# Designing a Minibinder Against a Beta-Glucanase

The target was a beta-glucanase from Gammaproteobacteria, or possibly one domain of it; enzymes of this class cut beta-glucans, which are chains of glucose.

Target sequence: MNKILTFFATALLAIGCSSTLSPQAPATQAPAVLDYGDHTSQTLTTNAWKALIAGNYEHAIKYTEKCAELYEDRARAMQASLKAKAHIDKVHDYWALNDVGTSYFIKGEALTKLGKKNEAVAAYKVVRDELFYAQAWDPKGWFWSPADAAYPKINALSGDF

The site considered here is rich in aromatic residues. Target strands supply W137, G141, W142, F143 and W144, and target helices supply W49, F105 and A149. Loops add A86, H87, I88, D89, Q135 and K140. Most of this surface is greasy, with a few polar or charged groups at hand, among them D89 and K140.

The binder was a minibinder of 68 residues. Every structure and every outcome below was calculated, and none was measured in a laboratory. Substitutions were tried in turn, each on the best design so far, called the baseline. The first baseline was the starting design, for which modelling gave no placement on the target that could be trusted.

Starting design: MPKWLEALSPEERLFQLLAARRAFEAGGELPDLSEPPPGMESEPYPEVTAEEFYAIVEEAKREYEESQ

This is the structural model for those sequences.
């Protein structure tokens, strides 16, 4: 079990509540526009995680795509300015890199859950190959590298048994 | 020191321990050394006191300085 699973267990109570509703084949009462909050990269990635945990995979993807739309150019400039992962005293200076990299990882996770294997690999490859200095904080312990975490995800989706 | 920390470079090991110390000093919990970052293998490791954790951080600082 990984730290993400432990974190998800703490939040699972909300998911149970939503599963009691009748199935809906057409969209009848769903909001037409997703609430992006204050549009900061932190809010967008937090909401992407919440949607992923809740099983709202298409919403998770929408949040990650908004984050990339608003911040990817800055994230790429930050990536290009680095020769290694930022030191602990500077890691938060690279907020756009960190959040856009994390967003591509979340997008890969959501696309995997939707069975969209090739699209999931493409999303994971962005962070693995192009935003590889992104660093995310896990409040249960450690910084982690979305790029490093993407390697086994890509291998699992691309590898045959 | 758990094997997953020993497997890191001296620089990366110090980074992780300094990040955990900063989080603890900001009011968080002591890190669980048996639960590494995603992508690394977990292993049983005893819970540490704050004093033991700080000693581990100081050891990692020494190892980093010696690696330069």
């Amino acid at each position: 079990m990984n730290k993400i699973l432990t974190f998800f267990a703490t939040a699972l109570l909300a998911i149970g509540c939503s599963s009691t509703l009748s199935p809906q084949a057409p969209a009848t009462q769903a909001p037409a526009v997703l609430d992006y909050g204050d549009h900061t990269s932190q809010t967008l990635t937090t909401n992407a995680w919440k949607a992923l945990i809740a099983g709202n995979y298409e919403h998770a993807i929408k949040y990650t795509e908004k984050c990339a739309e608003l911040y990817e150019d800055r994230a790429r400039a930050m990536q290009a300015s680095l020769k290694a992962k930022a030191h602990i005293d500077k890691v938060h200076d690279y907020w756009a890199l960190n959040d856009v990299g994390t967003s591509y990882f979340i997008k890969g996770e959501a696309l995997t859950k939707l069975g969209k294997k090739n699209e999931a690999v493409a999303a994971y490859k962005v962070v693995r190959d192009e935003l590889f200095y992104a660093q995310a904080w896990d409040p249960k312990g450690w910084f982690w590298s979305p790029a490093d975490a993407a390697y086994p995800k890509i291998n699992a989706l691309s590898g045959d048994f | 020191m758990p094997k997953w920390l020993e497997a890191l470079s001296p620089e990366e090991r110090l980074f992780q321990l300094l990040a955990a110390r900063r989080a603890f000093e900001a009011g968080g919990e002591l890190p669980d050394l048996s639960e590494p970052p995603p992508g690394m293998e977990s292993e049983p490791y005893p819970e540490v006191t704050a004093e033991e954790f700080y000693a581990i951080v100081e050891e990692a600082k020494r190892e980093y300085e010696e690696s330069q």

1. Against the baseline, the W4->F + Q16->E + A23->L design was predicted to lose on affinity. W4 lies in the binder's first helix, and Q16 and A23 lie in its second. The changes trimmed one aromatic side chain, gave another residue a negative charge and enlarged a small one. Neither design had a dependable modelled position, so no contacts can explain the loss or divide it among the three. The baseline was kept.

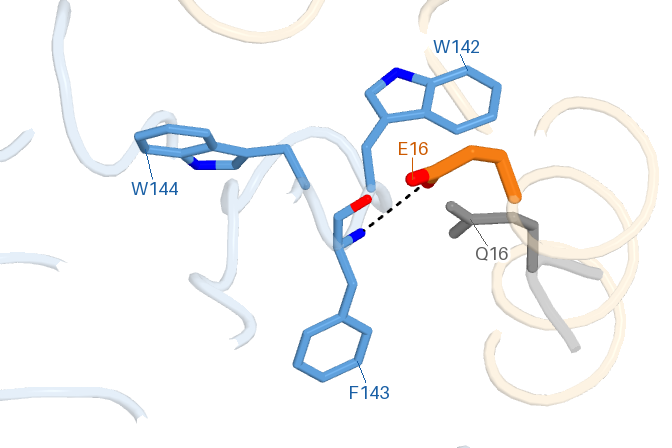
Close-up of Q16->E, with the old side chain in gray, the new one in orange and target residues W142, F143 and W144 in blue. In every panel, a dashed line is a polar contact in that particular model; some don't hold up in repeat predictions, and the text doesn't count them.

2. For binding to the target, F15->N + A20->Y + P36->Y was predicted to be harmful. F15 and A20 belong to the second helix and P36 to the loop after it. Asparagine replaced a greasy ring with a polar group, while the two tyrosines added bulk. Again there was no reliable placement before or after, so the contacts are silent on the cause, and the baseline stood.

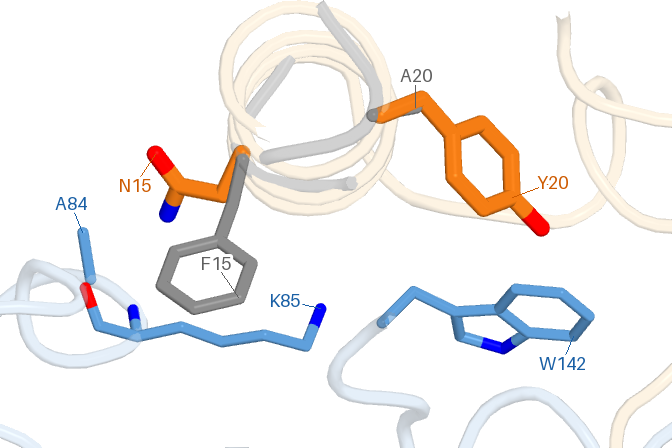
Close-up of F15->N and A20->Y, with the old binder laid onto the new pose, near target residues A84, K85 and W142.

3. Carrying F15->L + R22->N + E35->R, the complex was predicted to be about as stable as the baseline. F15 and R22 are in the second helix, E35 in the loop. Leucine kept position 15 greasy but not aromatic, asparagine removed a positive charge, and arginine reversed a negative one. With no trustworthy interface in either model, the near tie says little about any single position. Nothing was carried forward.

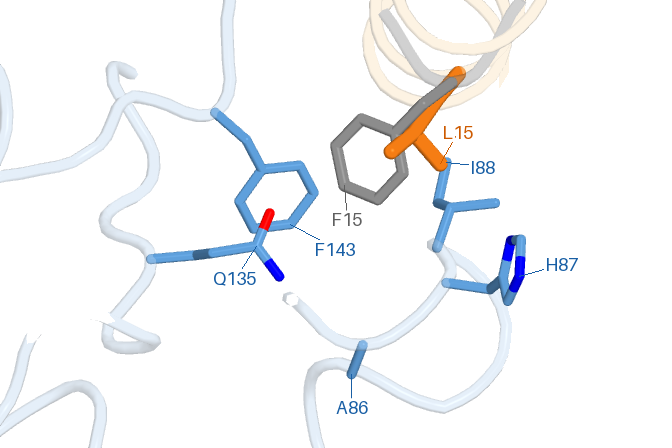
Close-up of F15->L near target residues A86, H87, I88, Q135 and F143.

4. Against the baseline, the E35->T design was predicted to tie, or nearly so, on affinity. This single loop substitution exchanged a charged side chain for a smaller, neutral one. The binder's position remained uncertain in both models, so whether residue 35 touched the target could not be judged. The baseline still had E35.

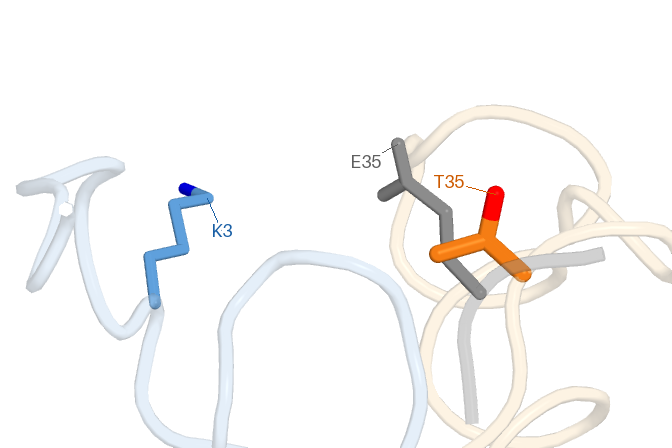
Close-up of E35->T near target residue K3.

5. For binding to the target, P38->M was predicted to be beneficial. P38 sits in the loop and had no dependable contact before the change. In the new model, M38 rested against target residues F105 and W144. Methionine's long, greasy side chain probably suits these aromatic surfaces. As the only substitution, it can be credited with the gain, and M38 entered the baseline.

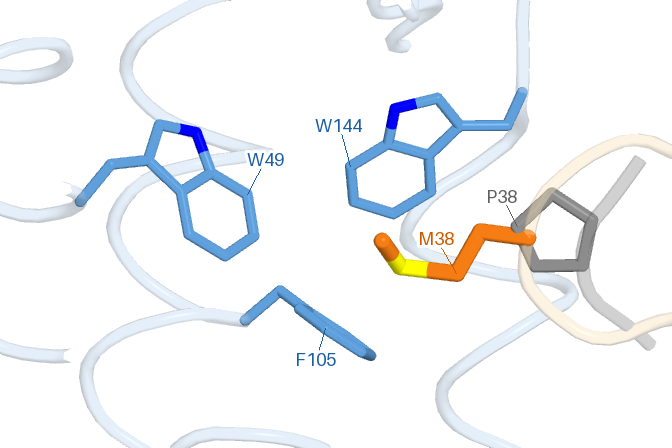
Close-up of P38->M near target residues W49, F105 and W144.

6. Carrying A20->S + L33->F + E35->T, the complex was predicted to be far more stable than the baseline. In the second helix, A20 had touched W142 of the target; S20 instead used its side chain to hydrogen-bond the backbone of G141. In the loop, both L33 and its replacement F33 packed against W142. Residue 35 kept its backbone hydrogen bond to W142, and T35 also packed on K140. Elsewhere, the backbone of D32 gained hydrogen bonds to K140 and W142, and M38 reached A149. Serine's hydroxyl can form a hydrogen bond that alanine's side chain cannot, which may have helped, but the three shares were not separated. All three substitutions joined the baseline.

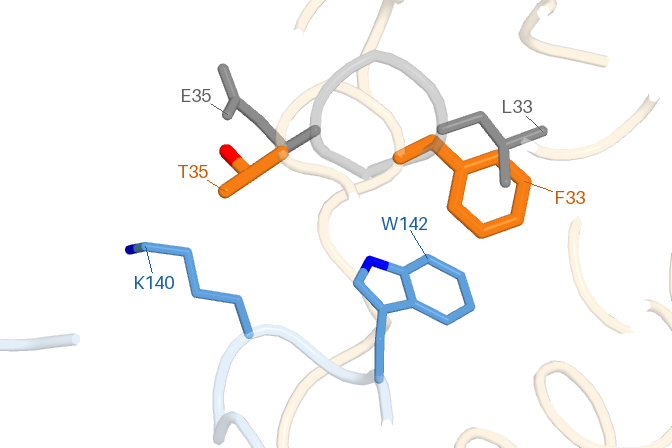
Close-up of E35->T and L33->F near target residues K140 and W142.

7. Against the baseline, the W4->V + A19->Y + R22->I design was predicted to lose heavily on affinity. W4, in the first helix, had packed on W142. In the second helix, A19 had nestled against I88 and F143, while R22 had packed on I88, hydrogen-bonded its backbone and formed another hydrogen bond with H92. None of these contacts survived in a model that could be relied on. Isoleucine's side chain cannot hydrogen-bond as arginine's does, a likely part of the cost, though the three effects remain entangled. The baseline did not change.

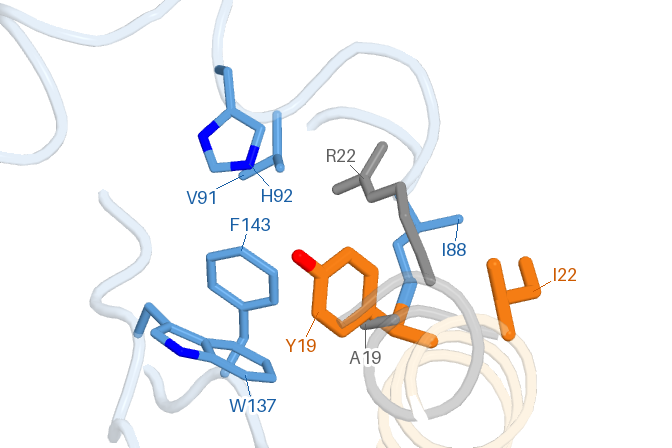
Close-up of A19->Y and R22->I near target residues I88, V91, H92, W137 and F143.

8. For binding to the target, A19->M was predicted to be severely harmful. The second-helix alanine had packed on I88 and F143, and with methionine the model lost its credible placement altogether. Methionine is as greasy as this neighborhood but much larger than alanine, so lack of room is the likely problem. A19 was retained.

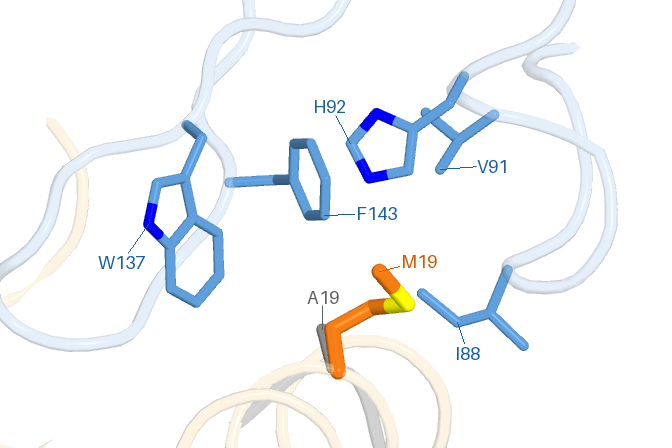
Close-up of A19->M, with the variant laid onto the earlier design's pose, near target residues I88, V91, H92, W137 and F143.

9. Carrying P31->W, the complex was predicted to be far less stable than the baseline. P31, in the loop, had packed against W142 of the target, and no reliable contact remained for W31. Tryptophan could in principle stack on another tryptophan, but it lacks the ring that stiffens proline's backbone, and that loss may have unsettled the loop. The baseline kept P31.

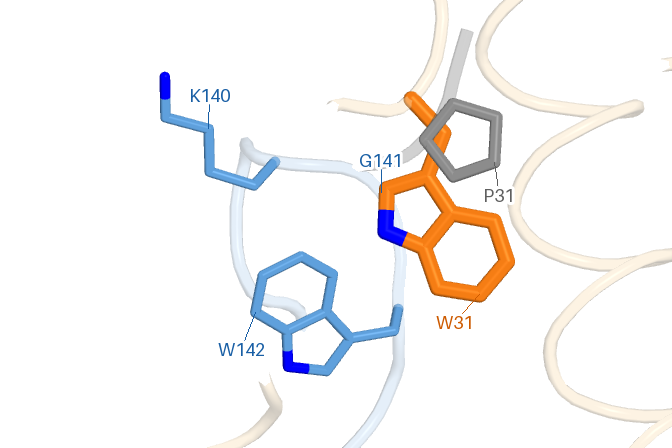
Close-up of P31->W near target residues K140, G141 and W142.

10. Against the baseline, the F15->I design was predicted to lose by a wide margin on affinity. From the second helix, F15 had packed on H87, I88 and F143. Isoleucine is also greasy, yet the variant had no trustworthy interface. The likely loss is the flat aromatic ring, which suits neighbors such as H87 and F143. F15 stayed in the baseline.

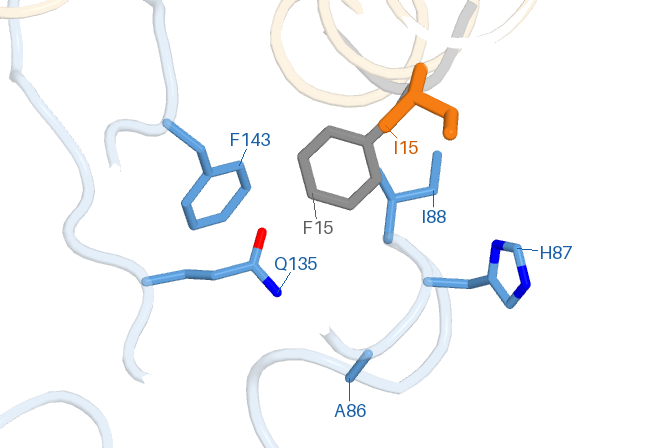
Close-up of F15->I near target residues A86, H87, I88, Q135 and F143.

11. For binding to the target, P37->M was predicted to be strongly harmful. The loop proline had packed on both W142 and W144; M37 kept only W142. Two other contacts vanished as well, L17 with W142 and M38 with A149. Methionine is greasy but flexible, so the loss of proline's stiffness may be to blame. The baseline was unchanged.

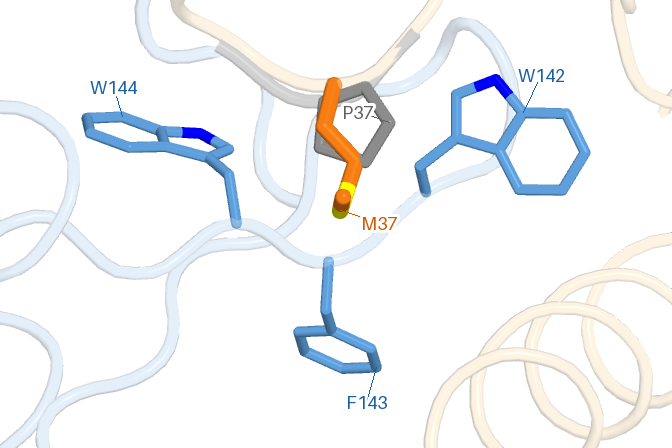
Close-up of P37->M near target residues W142, F143 and W144.

12. Carrying L18->E, the complex was predicted to be more stable than the baseline. L18, in the second helix, had packed on I88 of the target, whereas E18 made no lasting contact. A19 also lost its packing on I88, and R22 its hydrogen bond to the backbone of I88. These changes are all losses, so the contacts do not explain the gain. E18 nevertheless became part of the baseline.

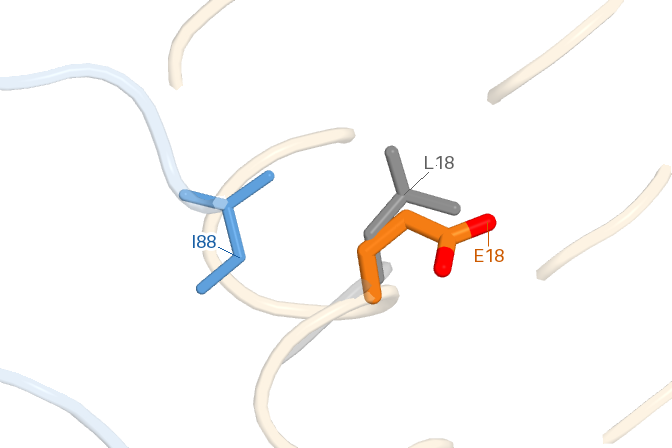
Close-up of L18->E near target residue I88.

13. Against the baseline, the L17->Q design was predicted to lose on affinity. L17, also in the second helix, had packed on W142, but Q17 made only marginal contact with it. Neighboring Q16 lost its packing on F143. Glutamine's polar end is probably a poorer match than leucine for the greasy face of a tryptophan. L17 was kept.

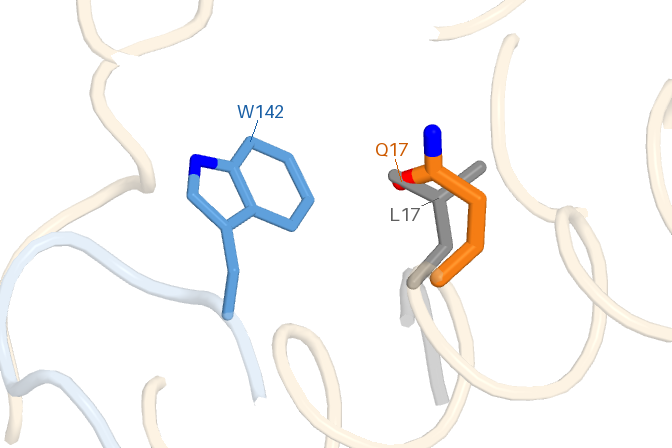
Close-up of L17->Q near target residue W142.

14. For binding to the target, A19->Q was predicted to be highly detrimental. A19 now packed on F143 alone, and with glutamine there the modelled placement was no longer dependable. Glutamine, like methionine, is much bigger than alanine, which again points to limited space. The baseline retained A19.

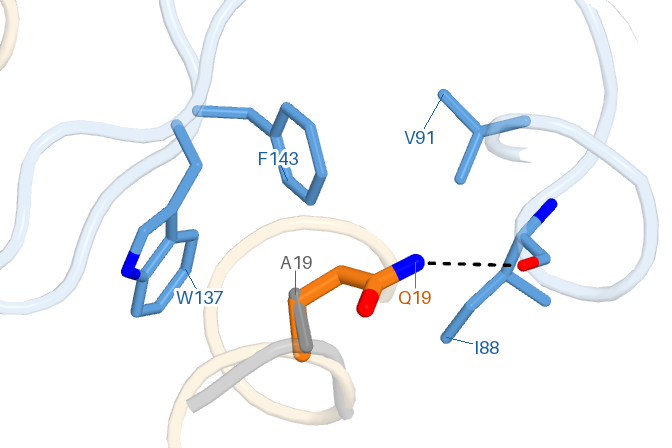
Close-up of A19->Q near target residues I88, V91, W137 and F143.

15. Carrying F15->L + P31->E + T35->D, the complex was predicted to be far less stable than the baseline. F15 had packed on H87, I88 and F143, P31 on W142, and T35 on K140, with a backbone hydrogen bond from T35 to W142. No credible contact was left at any of the three positions. Losing the ring of F15 probably contributed, but the combination does not show how much each change cost. None was adopted.

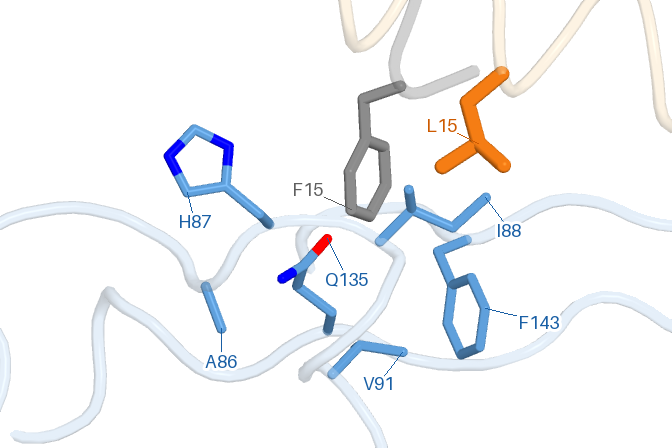
Close-up of F15->L near target residues A86, H87, I88, V91, Q135 and F143.

16. Against the baseline, the P31->I design was predicted to lose very badly on affinity. I31 still packed on W142 and added G141, while F15 gained Q135 and S20 gained W142. In exchange, S20 lost its hydrogen bond to the backbone of G141, and the backbone of D32 lost its hydrogen bonds to K140 and W142. A loop without proline's stiffness may hold those bonds less well. P31 remained.

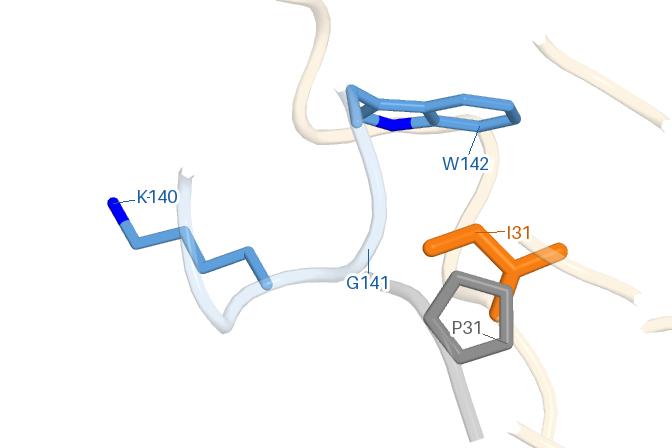
Close-up of P31->I near target residues K140, G141 and W142.

The best design overall was therefore the one carrying P38->M, A20->S, L33->F, E35->T and L18->E, predicted to bind far better than the starting design.

Final design: MPKWLEALSPEERLFQLEASRRAFEAGGELPDFSTPPMGMESEPYPEVTAEEFYAIVEEAKREYEESQ

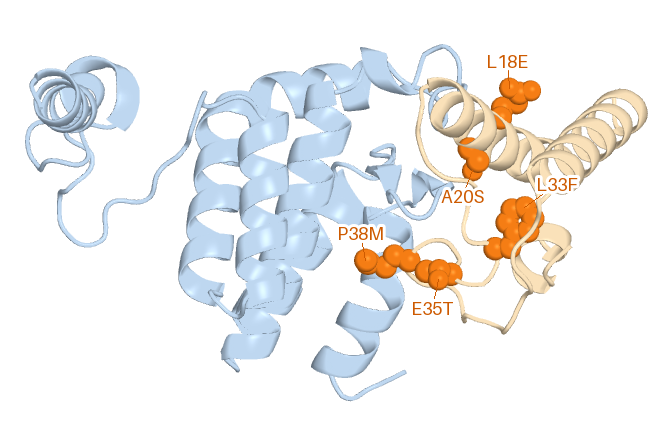
The whole final complex, with the target in pale blue, the binder in pale orange and the side chains that differ from the start shown as orange spheres.

The predictions favor a binder that covers the target's aromatic strands with a helix and a proline-containing loop. In the second helix, position 15 favored phenylalanine, set against H87, I88 and F143, and position 17 favored a greasy leucine on W142. Position 19 favored alanine, since larger side chains fared badly there. S20 hydrogen-bonded the backbone of G141, and R22 paired its charge with D89, but neither was tested alone. The same caution applies to W4, which packed on W142.

In the loop, prolines were favored at positions 31 and 37, and greasy replacements did not make up for their loss. Methionine at 38 was the clearest single gain, resting on F105 and W144. F33 and T35 accompanied a large predicted improvement, but their separate worth is unknown, as is the reason glutamate helped at position 18. On this evidence, the things to avoid are bulk at 19, loss of the aromatic ring at 15, a polar side chain at 17 and replacement of the prolines at 31 and 37.